# Side-chain variants of a minibinder against a DUF3013 family protein

The target was a DUF3013 family protein from Globicatella, and the sequence used may represent a single domain. Its binding site combined a patch of aromatic side chains with neighbouring loops rich in aspartate, glutamate and asparagine.

Target sequence: MQQHNLLTYQHYLLEELYFHCEWQLSWQEDWHCIELVLQFEFENNNDIQLNLDQADETVLYECKVLFVDPQAAHFYTPNVIQRFVVDKTKGIPTGEVTAIFKYLKHKTSQAQAEWYDFIHDDSIDHFEITWQEQDYQIIKERLVQTNQYNQQALFLPIVD

Starting minibinder, 75 residues: PRVLTDEQWVALIEVRVRERYGERARLVRVELAPQPEGRRLARAEVETEEGIYIKIYKQSPDGSNPISDLPPRYR

Computed backbone of the complex, before any changes:
Amino acid sequence: MQQHNLLTYQHYLLEELYFHCEWQLSWQEDWHCIELVLQFEFENNNDIQLNLDQADETVLYECKVLFVDPQAAHFYTPNVIQRFVVDKTKGIPTGEVTAIFKYLKHKTSQAQAEWYDFIHDDSIDHFEITWQEQDYQIIKERLVQTNQYNQQALFLPIVD
Amino acid sequence: PRVLTDEQWVALIEVRVRERYGERARLVRVELAPQPEGRRLARAEVETEEGIYIKIYKQSPDGSNPISDLPPRYR
Repeated sequence: MQQHNLLTYQHYLLEELYFHCEWQLSWQEDWHCIELVLQFEFENNNDIQLNLDQADETVLYECKVLFVDPQAAHFYTPNVIQRFVVDKTKGIPTGEVTAIFKYLKHKTSQAQAEWYDFIHDDSIDHFEITWQEQDYQIIKERLVQTNQYNQQALFLPIVD
Repeated sequence: PRVLTDEQWVALIEVRVRERYGERARLVRVELAPQPEGRRLARAEVETEEGIYIKIYKQSPDGSNPISDLPPRYR
């Protein structure tokens, strides 16, 4: 049923929640996989007060979240921070997708501040974006507690 | 102040990658940013049994770079 389409709902959430990074959402038909790419441009300079005469170096960083059919071939792509199994017949609850994207909105909105800390604190020698399950579960539990966890299933856009 | 050469820094990143992800992890690709005064960044792609991860490393301009952590041939 196309009105219960996972990909369509994910597009809606990406626009409604107003992500502070670029994103690409795609259907990888041969692998029955939805790929969400989150893309960041970070400044590679020491100066919080920008020097107008300097060319800014940027660092391109991307990370990915996958929604996968467990019966299909594994889709290989770099820097997957989380994978969600979506059985093609059972789907995934709408509330779970809402929680995932609210968590991702929160996580991505903090990325520039985390990058700033990385650049300006000499005790920090590396940067990456990771999935933090406890933080996700807090957001999910809030939806459950406020009666906003919709159980209606959403499905991968598989054409049979 | 001891700024690492590109070769030394890549070697250090390989040490860090193996500490983090295990001895079988491989540094598949490293992109070194142009070197502004003292601060250098590297974008590392790391192959593990679970997949490829991307991590950004920083080299400090003030000589706090840990040359002693390098394999002997790079010191």

The structures described here, and every gain, loss or neutral effect, were computational estimates rather than measurements.

In the starting design, the binder's third strand made backbone hydrogen bonds with target Asn79, Asp125 and Phe127. Binder Ile56 on that strand and Leu41 on the second strand lay against target Trp115 and Phe118, while Arg20 and Tyr21 of the binder's first helix reached target Glu128. Each design was built from, and compared with, the best one so far, called the reference. The starting design was the first reference.

1. Binder Tyr53, a third-strand residue that only grazed target Asn79 and Val80, was mutated to Lys. The mutation was predicted to boost binding, and this design became the reference. Lys53 formed a hydrogen bond to the backbone of target Val80. Its flexible chain and terminal amine probably reached a polar group that the rigid ring had left unused.

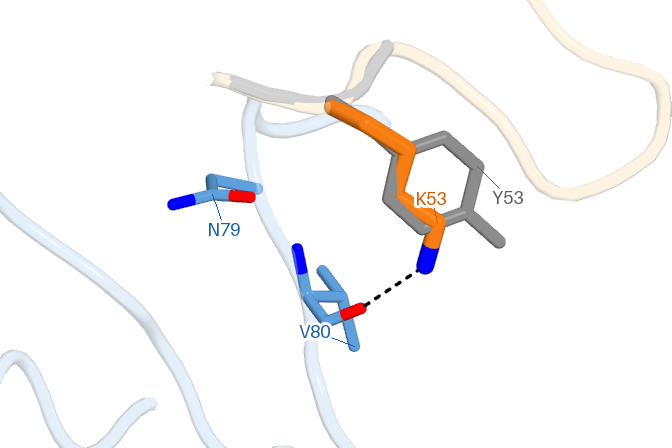
Binder Tyr53 to Lys is shown with the old side chain in gray, the new one in orange, and target Asn79 and Val80 in blue. The close-ups each come from a single predicted structure, whose polar contacts are dashed; the text goes by what most predictions agree on, which may be fewer bonds.

2. The next mutation was Lys58 to Leu, further along the binder's third strand. The lysine had hydrogen-bonded to the backbones of target Phe118, Asp121 and Ile124 while resting against Phe118 and Asp125. This design was far inferior by the score, and Lys58 stayed. The complex could not be modelled reliably, so the leucine's contacts were unknown. A likely cause was the loss of the amine, since a hydrocarbon side chain offers backbone carbonyls no hydrogen bond.

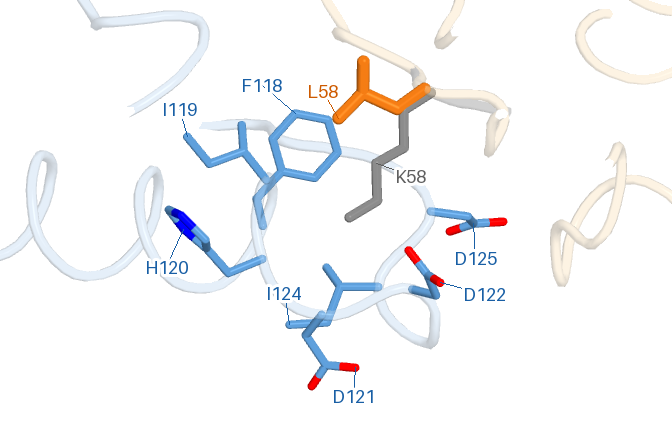
Binder Lys58 to Leu is shown among target residues Phe118, Asp121, Ile124 and Asp125.

3. Two binder mutations came together, Leu41 to Val in the second strand and Lys55 to Leu in the third. Leu41 had touched target Asn44, Trp115 and Phe118, while Lys55 had lain against target His126 and formed a salt bridge with Glu128. The modelled interaction stayed about as strong, and neither mutation was kept. Val41 reached only target Asn44, Leu55 met Glu128 without the charge pairing, and binder Arg20 settled against target His126. Both mutations may have been neutral, or their effects may have cancelled.

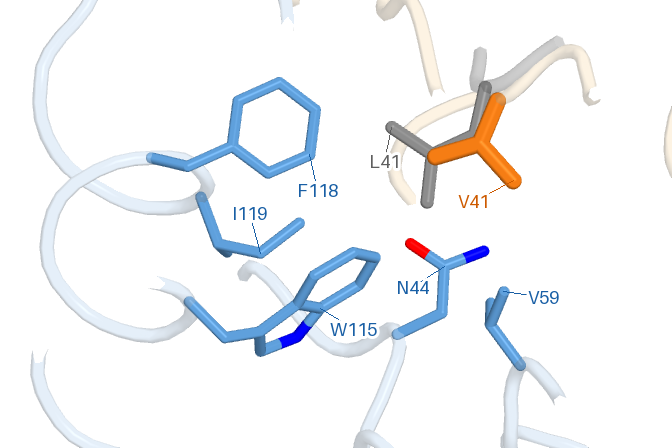
Binder Leu41 to Val appears beside target Asn44, Trp115 and Phe118.

4. Binder Lys55, still in contact with target His126 and salt-bridged to Glu128, was mutated alone to Val. The change was expected to enhance affinity and joined Lys53 in the reference. Val55 touched both target residues despite losing the salt bridge, and binder Tyr21 gained packing against target Glu128. Valine's branched shape favors strands, so it may have steadied this one while leaving room for the first helix to engage the glutamate.

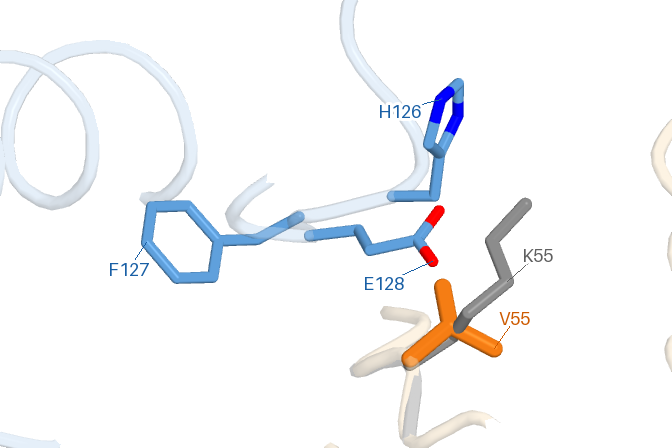
Binder Lys55 to Val is drawn with target His126, Phe127 and Glu128.

5. Binder Ile54 was mutated to Phe. This third-strand residue had rested on target Tyr61 and Asn79 and hydrogen-bonded to both through its backbone. Predicted binding was essentially unchanged, so the reference stood. Phe54 preserved those contacts and also reached target Pro78, but the extra surface apparently added little.

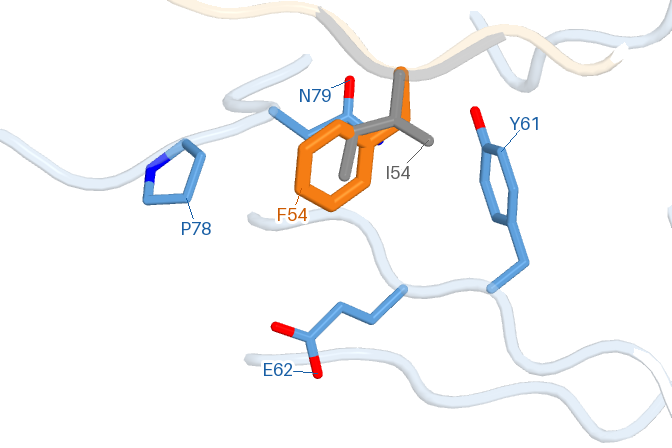
Binder Ile54 to Phe is shown near target Tyr61, Pro78 and Asn79.

6. Binder Ile56, which sat among target Tyr61, Trp115, Phe118 and Phe127, was shortened to Val. The design was level with the reference by the score and was not adopted. Val56 lost side-chain contact with target Phe127 but kept the backbone hydrogen bond to it and still touched the other rings. A slightly smaller hydrophobic residue seemed sufficient for this aromatic patch.

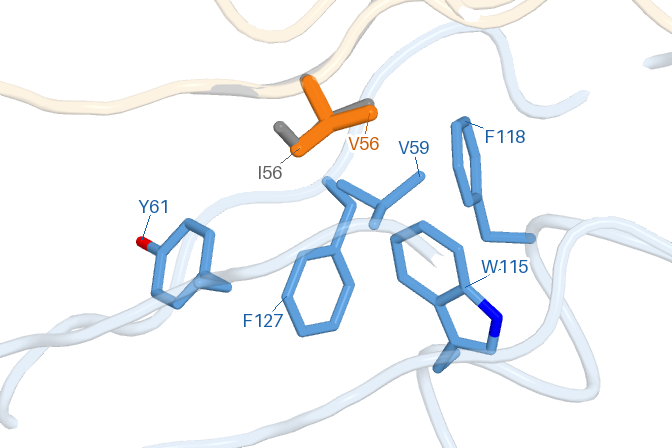
Target Tyr61, Trp115, Phe118 and Phe127 are drawn around binder Ile56 to Val.

7. Binder Ile56 to Phe was combined with Ser60 to His. The isoleucine had occupied the aromatic patch, and the serine, in a loop, had brushed target Asp122. The pair was expected neither to help nor to hurt, and was set aside. Phe56 additionally reached target Leu50 and Val59, and His60 hydrogen-bonded to the backbone of target Asp122. However, binder Leu41 parted from target Asn44, binder Val55 from target His126, and binder Ile54 lost its hydrogen bond to target Tyr61. These losses may have offset the gains.

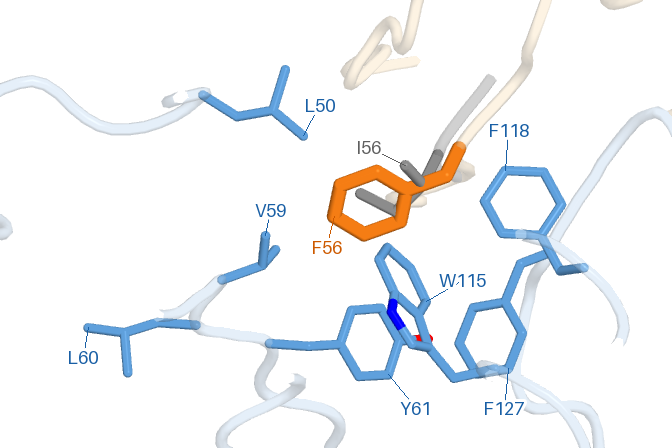
Binder Ile56 to Phe appears with target Leu50, Val59, Tyr61, Trp115, Phe118 and Phe127.

8. This design carried binder Arg43 to Val and Val55 to His. Arg43, in the second strand, had made marginal contact with target Leu60, and Val55 had lain against target His126 and Glu128. The modelled interaction got weaker, and both mutations were dropped. Val43 grazed target Val59, and His55 added a hydrogen bond to Glu128, but packing was lost between binder Tyr21 and target Glu128 and between binder Lys58 and target Asp125. The bulkier histidine may have disturbed its neighbours, although neither mutation was tested alone.

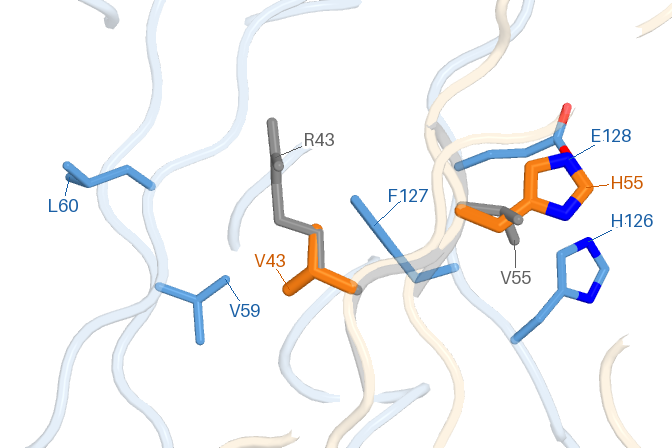
Binder Val55 to His and Arg43 to Val are shown with target Val59, Leu60, His126 and Glu128.

9. Binder Glu37, a loop residue that just reached target Gln54, was mutated to Ser, and Ile54, lying on target Tyr61 and Asn79, to Val. No appreciable change in affinity was predicted, and the reference was retained. Ser37 had no lasting contact with the target, whereas Val54 reproduced the isoleucine's packing and backbone hydrogen bonds. Neither shortening appeared to remove anything important.

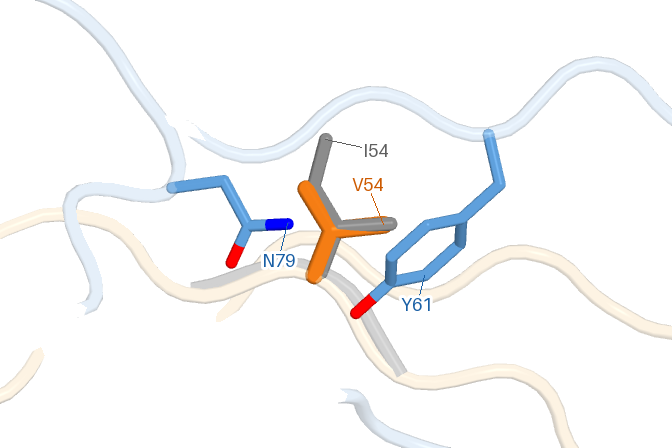
Binder Ile54 to Val is drawn beside target Tyr61 and Asn79.

10. Binder Arg39, a loop residue that in the reference only skimmed target Asn44 and Ile119, was mutated to Ser. By the score, the design was neither superior nor inferior, so Arg39 remained. Ser39 made no persistent target contact, and binder Lys58 lost its packing against target Asp125. The arginine's glancing contacts had probably contributed little.

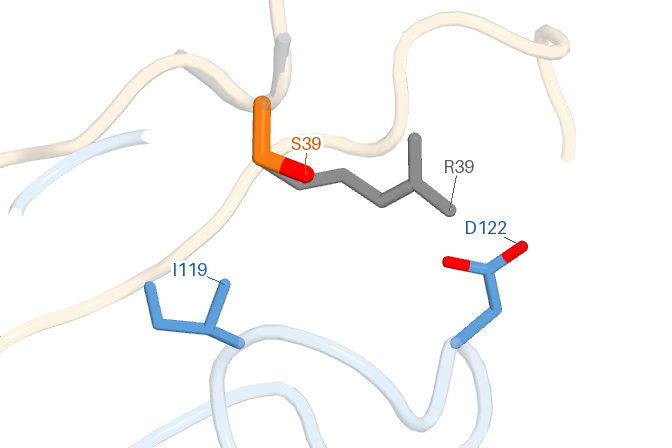
Binder Arg39 to Ser is shown with target Ile119 and Asp122.

11. Binder Ile54 to Glu placed a charge where the isoleucine had met target Tyr61 and Asn79. Computed binding held roughly steady, and the mutation was not carried forward. Glu54 kept only the backbone hydrogen bond to target Asn79, and binder Ile56 lost its packing with target Phe127. Together with the Phe and Val variants, this suggested that side-chain identity mattered little at position 54.

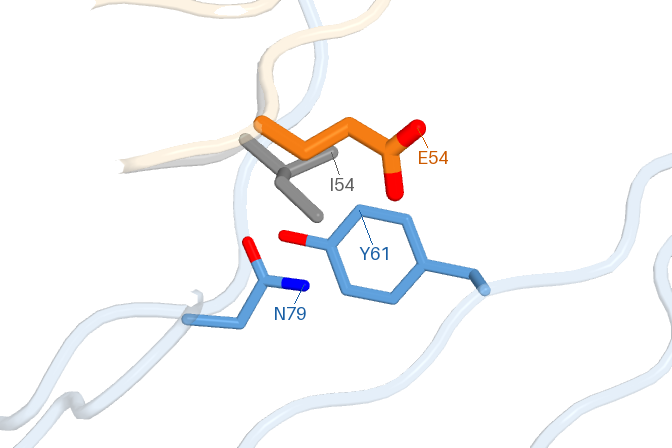
Binder Ile54 to Glu appears next to target Tyr61 and Asn79.

12. Binder Arg20 to Tyr was paired with Lys58 to Asp. Arg20 had hydrogen-bonded to target His126 and formed a salt bridge with Glu128, while Lys58 had bonded to the backbones of target Phe118, Asp121 and Ile124. The combination was predicted to diminish binding and was discarded. Tyr20 hydrogen-bonded to target Glu128 and lay against it, while binder Tyr21 lost its packing there. Asp58 kept the backbone pairing with target Asp125, but lost the lysine's other hydrogen bonds and brought a negative charge close to target Asp122. That mismatch was a plausible cause, though Tyr20 may have contributed.

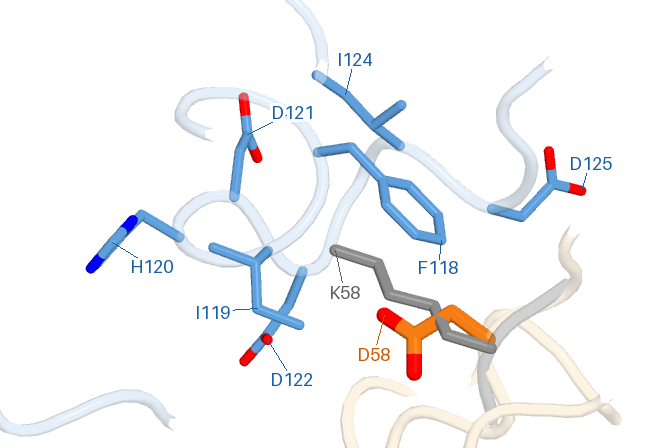
Binder Lys58 to Asp is drawn with target Phe118, Asp121, Asp122, Ile124 and Asp125.

13. In the binder's first helix, Arg16 was mutated to Trp and Tyr21 to Arg. Arg16 had formed a salt bridge with target Asp125, and Tyr21 had touched and hydrogen-bonded to target Glu128. Expected affinity was about the same, leaving the reference in place. Trp16 rested on target Asp125 and Arg21 paired with Glu128. Binder Arg20 gave up its bonds to target His126 and Glu128 for a salt bridge with Asp125, and binder Leu41 lost contact with target Ile119. Both acids thus still had an arginine partner, which may explain the tolerance.

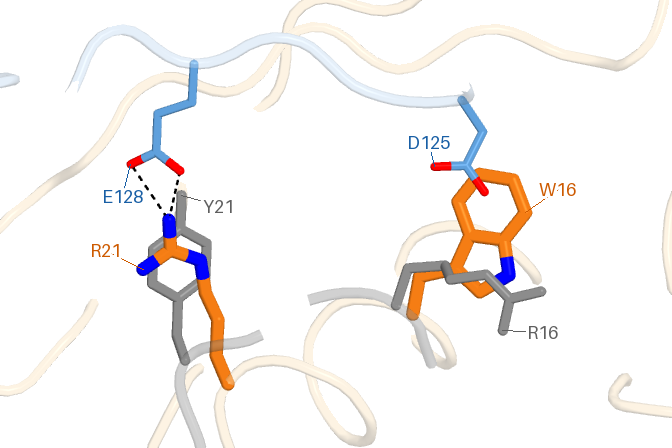
Binder Tyr21 to Arg and Arg16 to Trp are shown with target Asp125 and Glu128.

14. Binder Pro34, a loop residue with no stable target contact in the reference, was mutated to Val, and Arg43, which grazed target Leu60, to Gly. The modelled interaction got neither stronger nor weaker, and the design was set aside. Neither new residue engaged the target, although binder Glu37 came to lie against target Ile48. The Arg43 side chain seemed dispensable, which pointed tentatively to His55 as the liability in design 8.

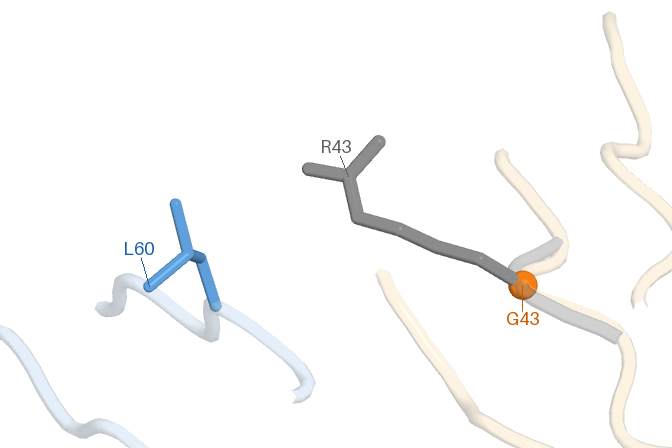
Binder Arg43 to Gly appears beside target Leu60.

15. Binder Lys58, hydrogen-bonded to the backbones of target Phe118, Asp121 and Ile124, was mutated to His. The design was comparable to the reference by the score, and the lysine was retained. His58 kept the hydrogen bond to target Ile124 and the backbone pairing with Asp125, and lay against both residues and Phe118. Unlike leucine or aspartate, histidine has a side chain that can donate a hydrogen bond, which probably let it stand in for lysine.

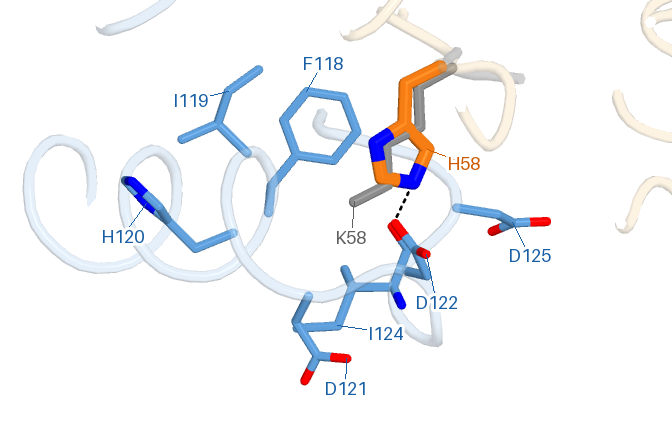
Binder Lys58 to His is shown among target Phe118, Asp121, Ile124 and Asp125.

16. Two mutations were made in one binder loop, Ala33 to Tyr and Pro36 to Val. Ala33 had scarcely reached target Asn44, and Pro36 had lacked any consistent target contact. Together they were expected to help, and the design became the reference. Tyr33 lay against target Val59, Val36 met target Asn44, and binder Arg39 gained a hydrogen bond to that asparagine. The larger ring and the removal of a proline's constraint may have let the loop cover more of the target, but the two contributions could not be separated.

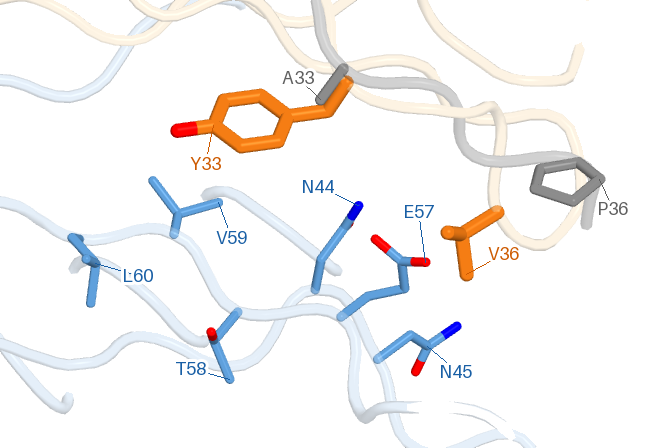
Binder Ala33 to Tyr and Pro36 to Val are drawn with target Asn44, Val59 and their neighbours.

17. Binder Ile54 to Val was tested alone in the new reference, where the isoleucine still contacted target Tyr61 and Asn79. Predicted binding hardly moved, and Ile54 stayed. Val54 made the same packing contacts and backbone hydrogen bonds, as in design 9, suggesting that isoleucine's extra carbon contributed little.

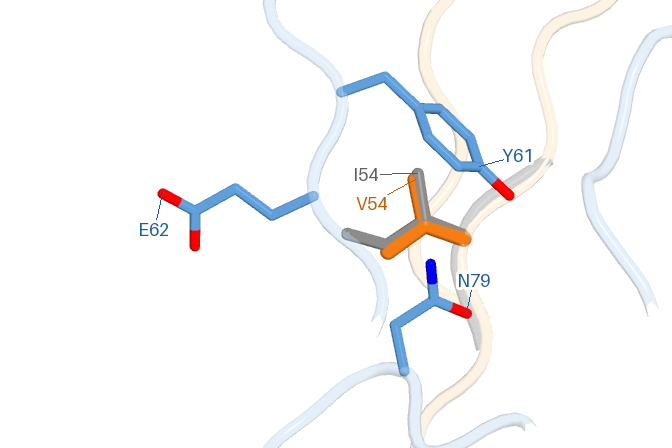
Binder Ile54 to Val is shown near target Tyr61, Glu62 and Asn79.

18. Binder Glu50 to Asp was combined with Ile54 to Val. Glu50, in a loop, had lightly touched target Arg83, and Ile54 had rested on target Tyr61 and Asn79. The pair was expected to leave affinity much as it was, and was not adopted. Asp50 formed a salt bridge with target Arg83, and Val54 preserved the existing contacts. Binder Asp62 came against target Asp122, while binder Arg43 lost a hydrogen bond to the backbone of target Leu60. The new salt bridge may have been offset by these shifts, or by the cost of drawing charges away from water.

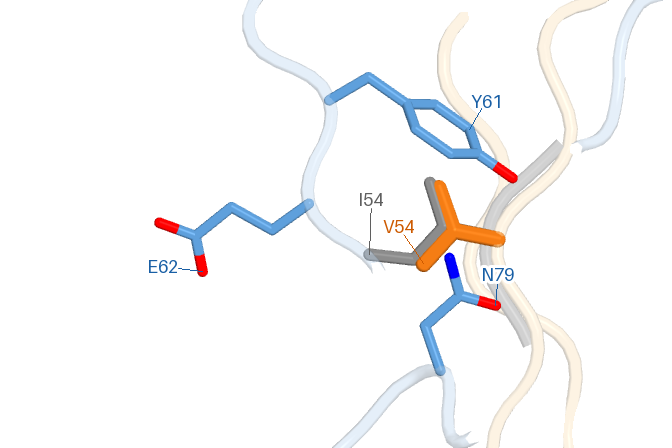
Target Tyr61, Glu62 and Asn79 are drawn beside binder Ile54 to Val.

The best design overall was design 16, which carried Tyr53 to Lys, Lys55 to Val, Ala33 to Tyr and Pro36 to Val. It was far superior to the starting design by the score, and its interface was predicted with confidence.

Final sequence: PRVLTDEQWVALIEVRVRERYGERARLVRVELYPQVEGRRLARAEVETEEGIKIVIYKQSPDGSNPISDLPPRYR

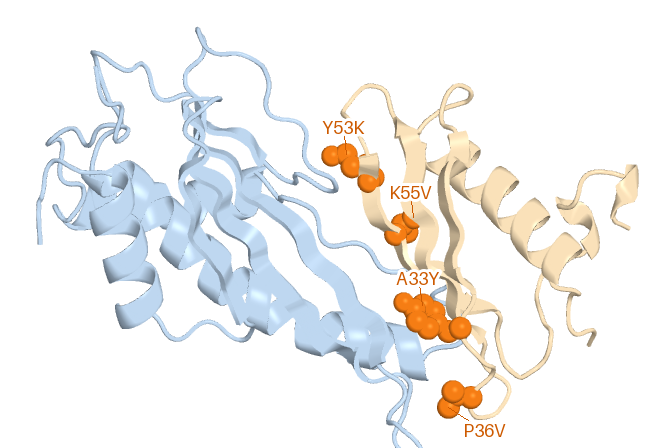
The whole final complex is shown with the target in pale blue, the binder in pale orange, and the side chains that differ from the start as orange spheres.

Against this target, the predictions favored a binder strand spanning positions 52 to 58, with its backbone hydrogen-bonded to target Asn79, Asp125 and Phe127. Binder position 58 called for a hydrogen-bond donor, Lys or His, facing the target backbone around Ile124. Position 56 met the aromatic patch with a hydrophobic side chain, where Ile and Val were comparable and Phe was tolerated alongside another mutation. Binder Leu41 covered the same patch from the second strand. Lys was preferred to Tyr at 53, where it reached the backbone of target Val80, and compact Val was preferred to Lys at 55. Position 54 accepted every side chain tried.

Beyond that strand, the predictions favored binder Tyr33 and Val36 as a pair, lying against target Val59 and Asn44, while binder Arg20 and Tyr21 supplied polar partners for target Glu128. The clearest choice to avoid was Leu at binder position 58. Asp at 58 and His at 55 were also suspect, although each was seen only with a second mutation. An added contact or salt bridge did not by itself ensure stronger predicted binding, particularly when other contacts were lost with it.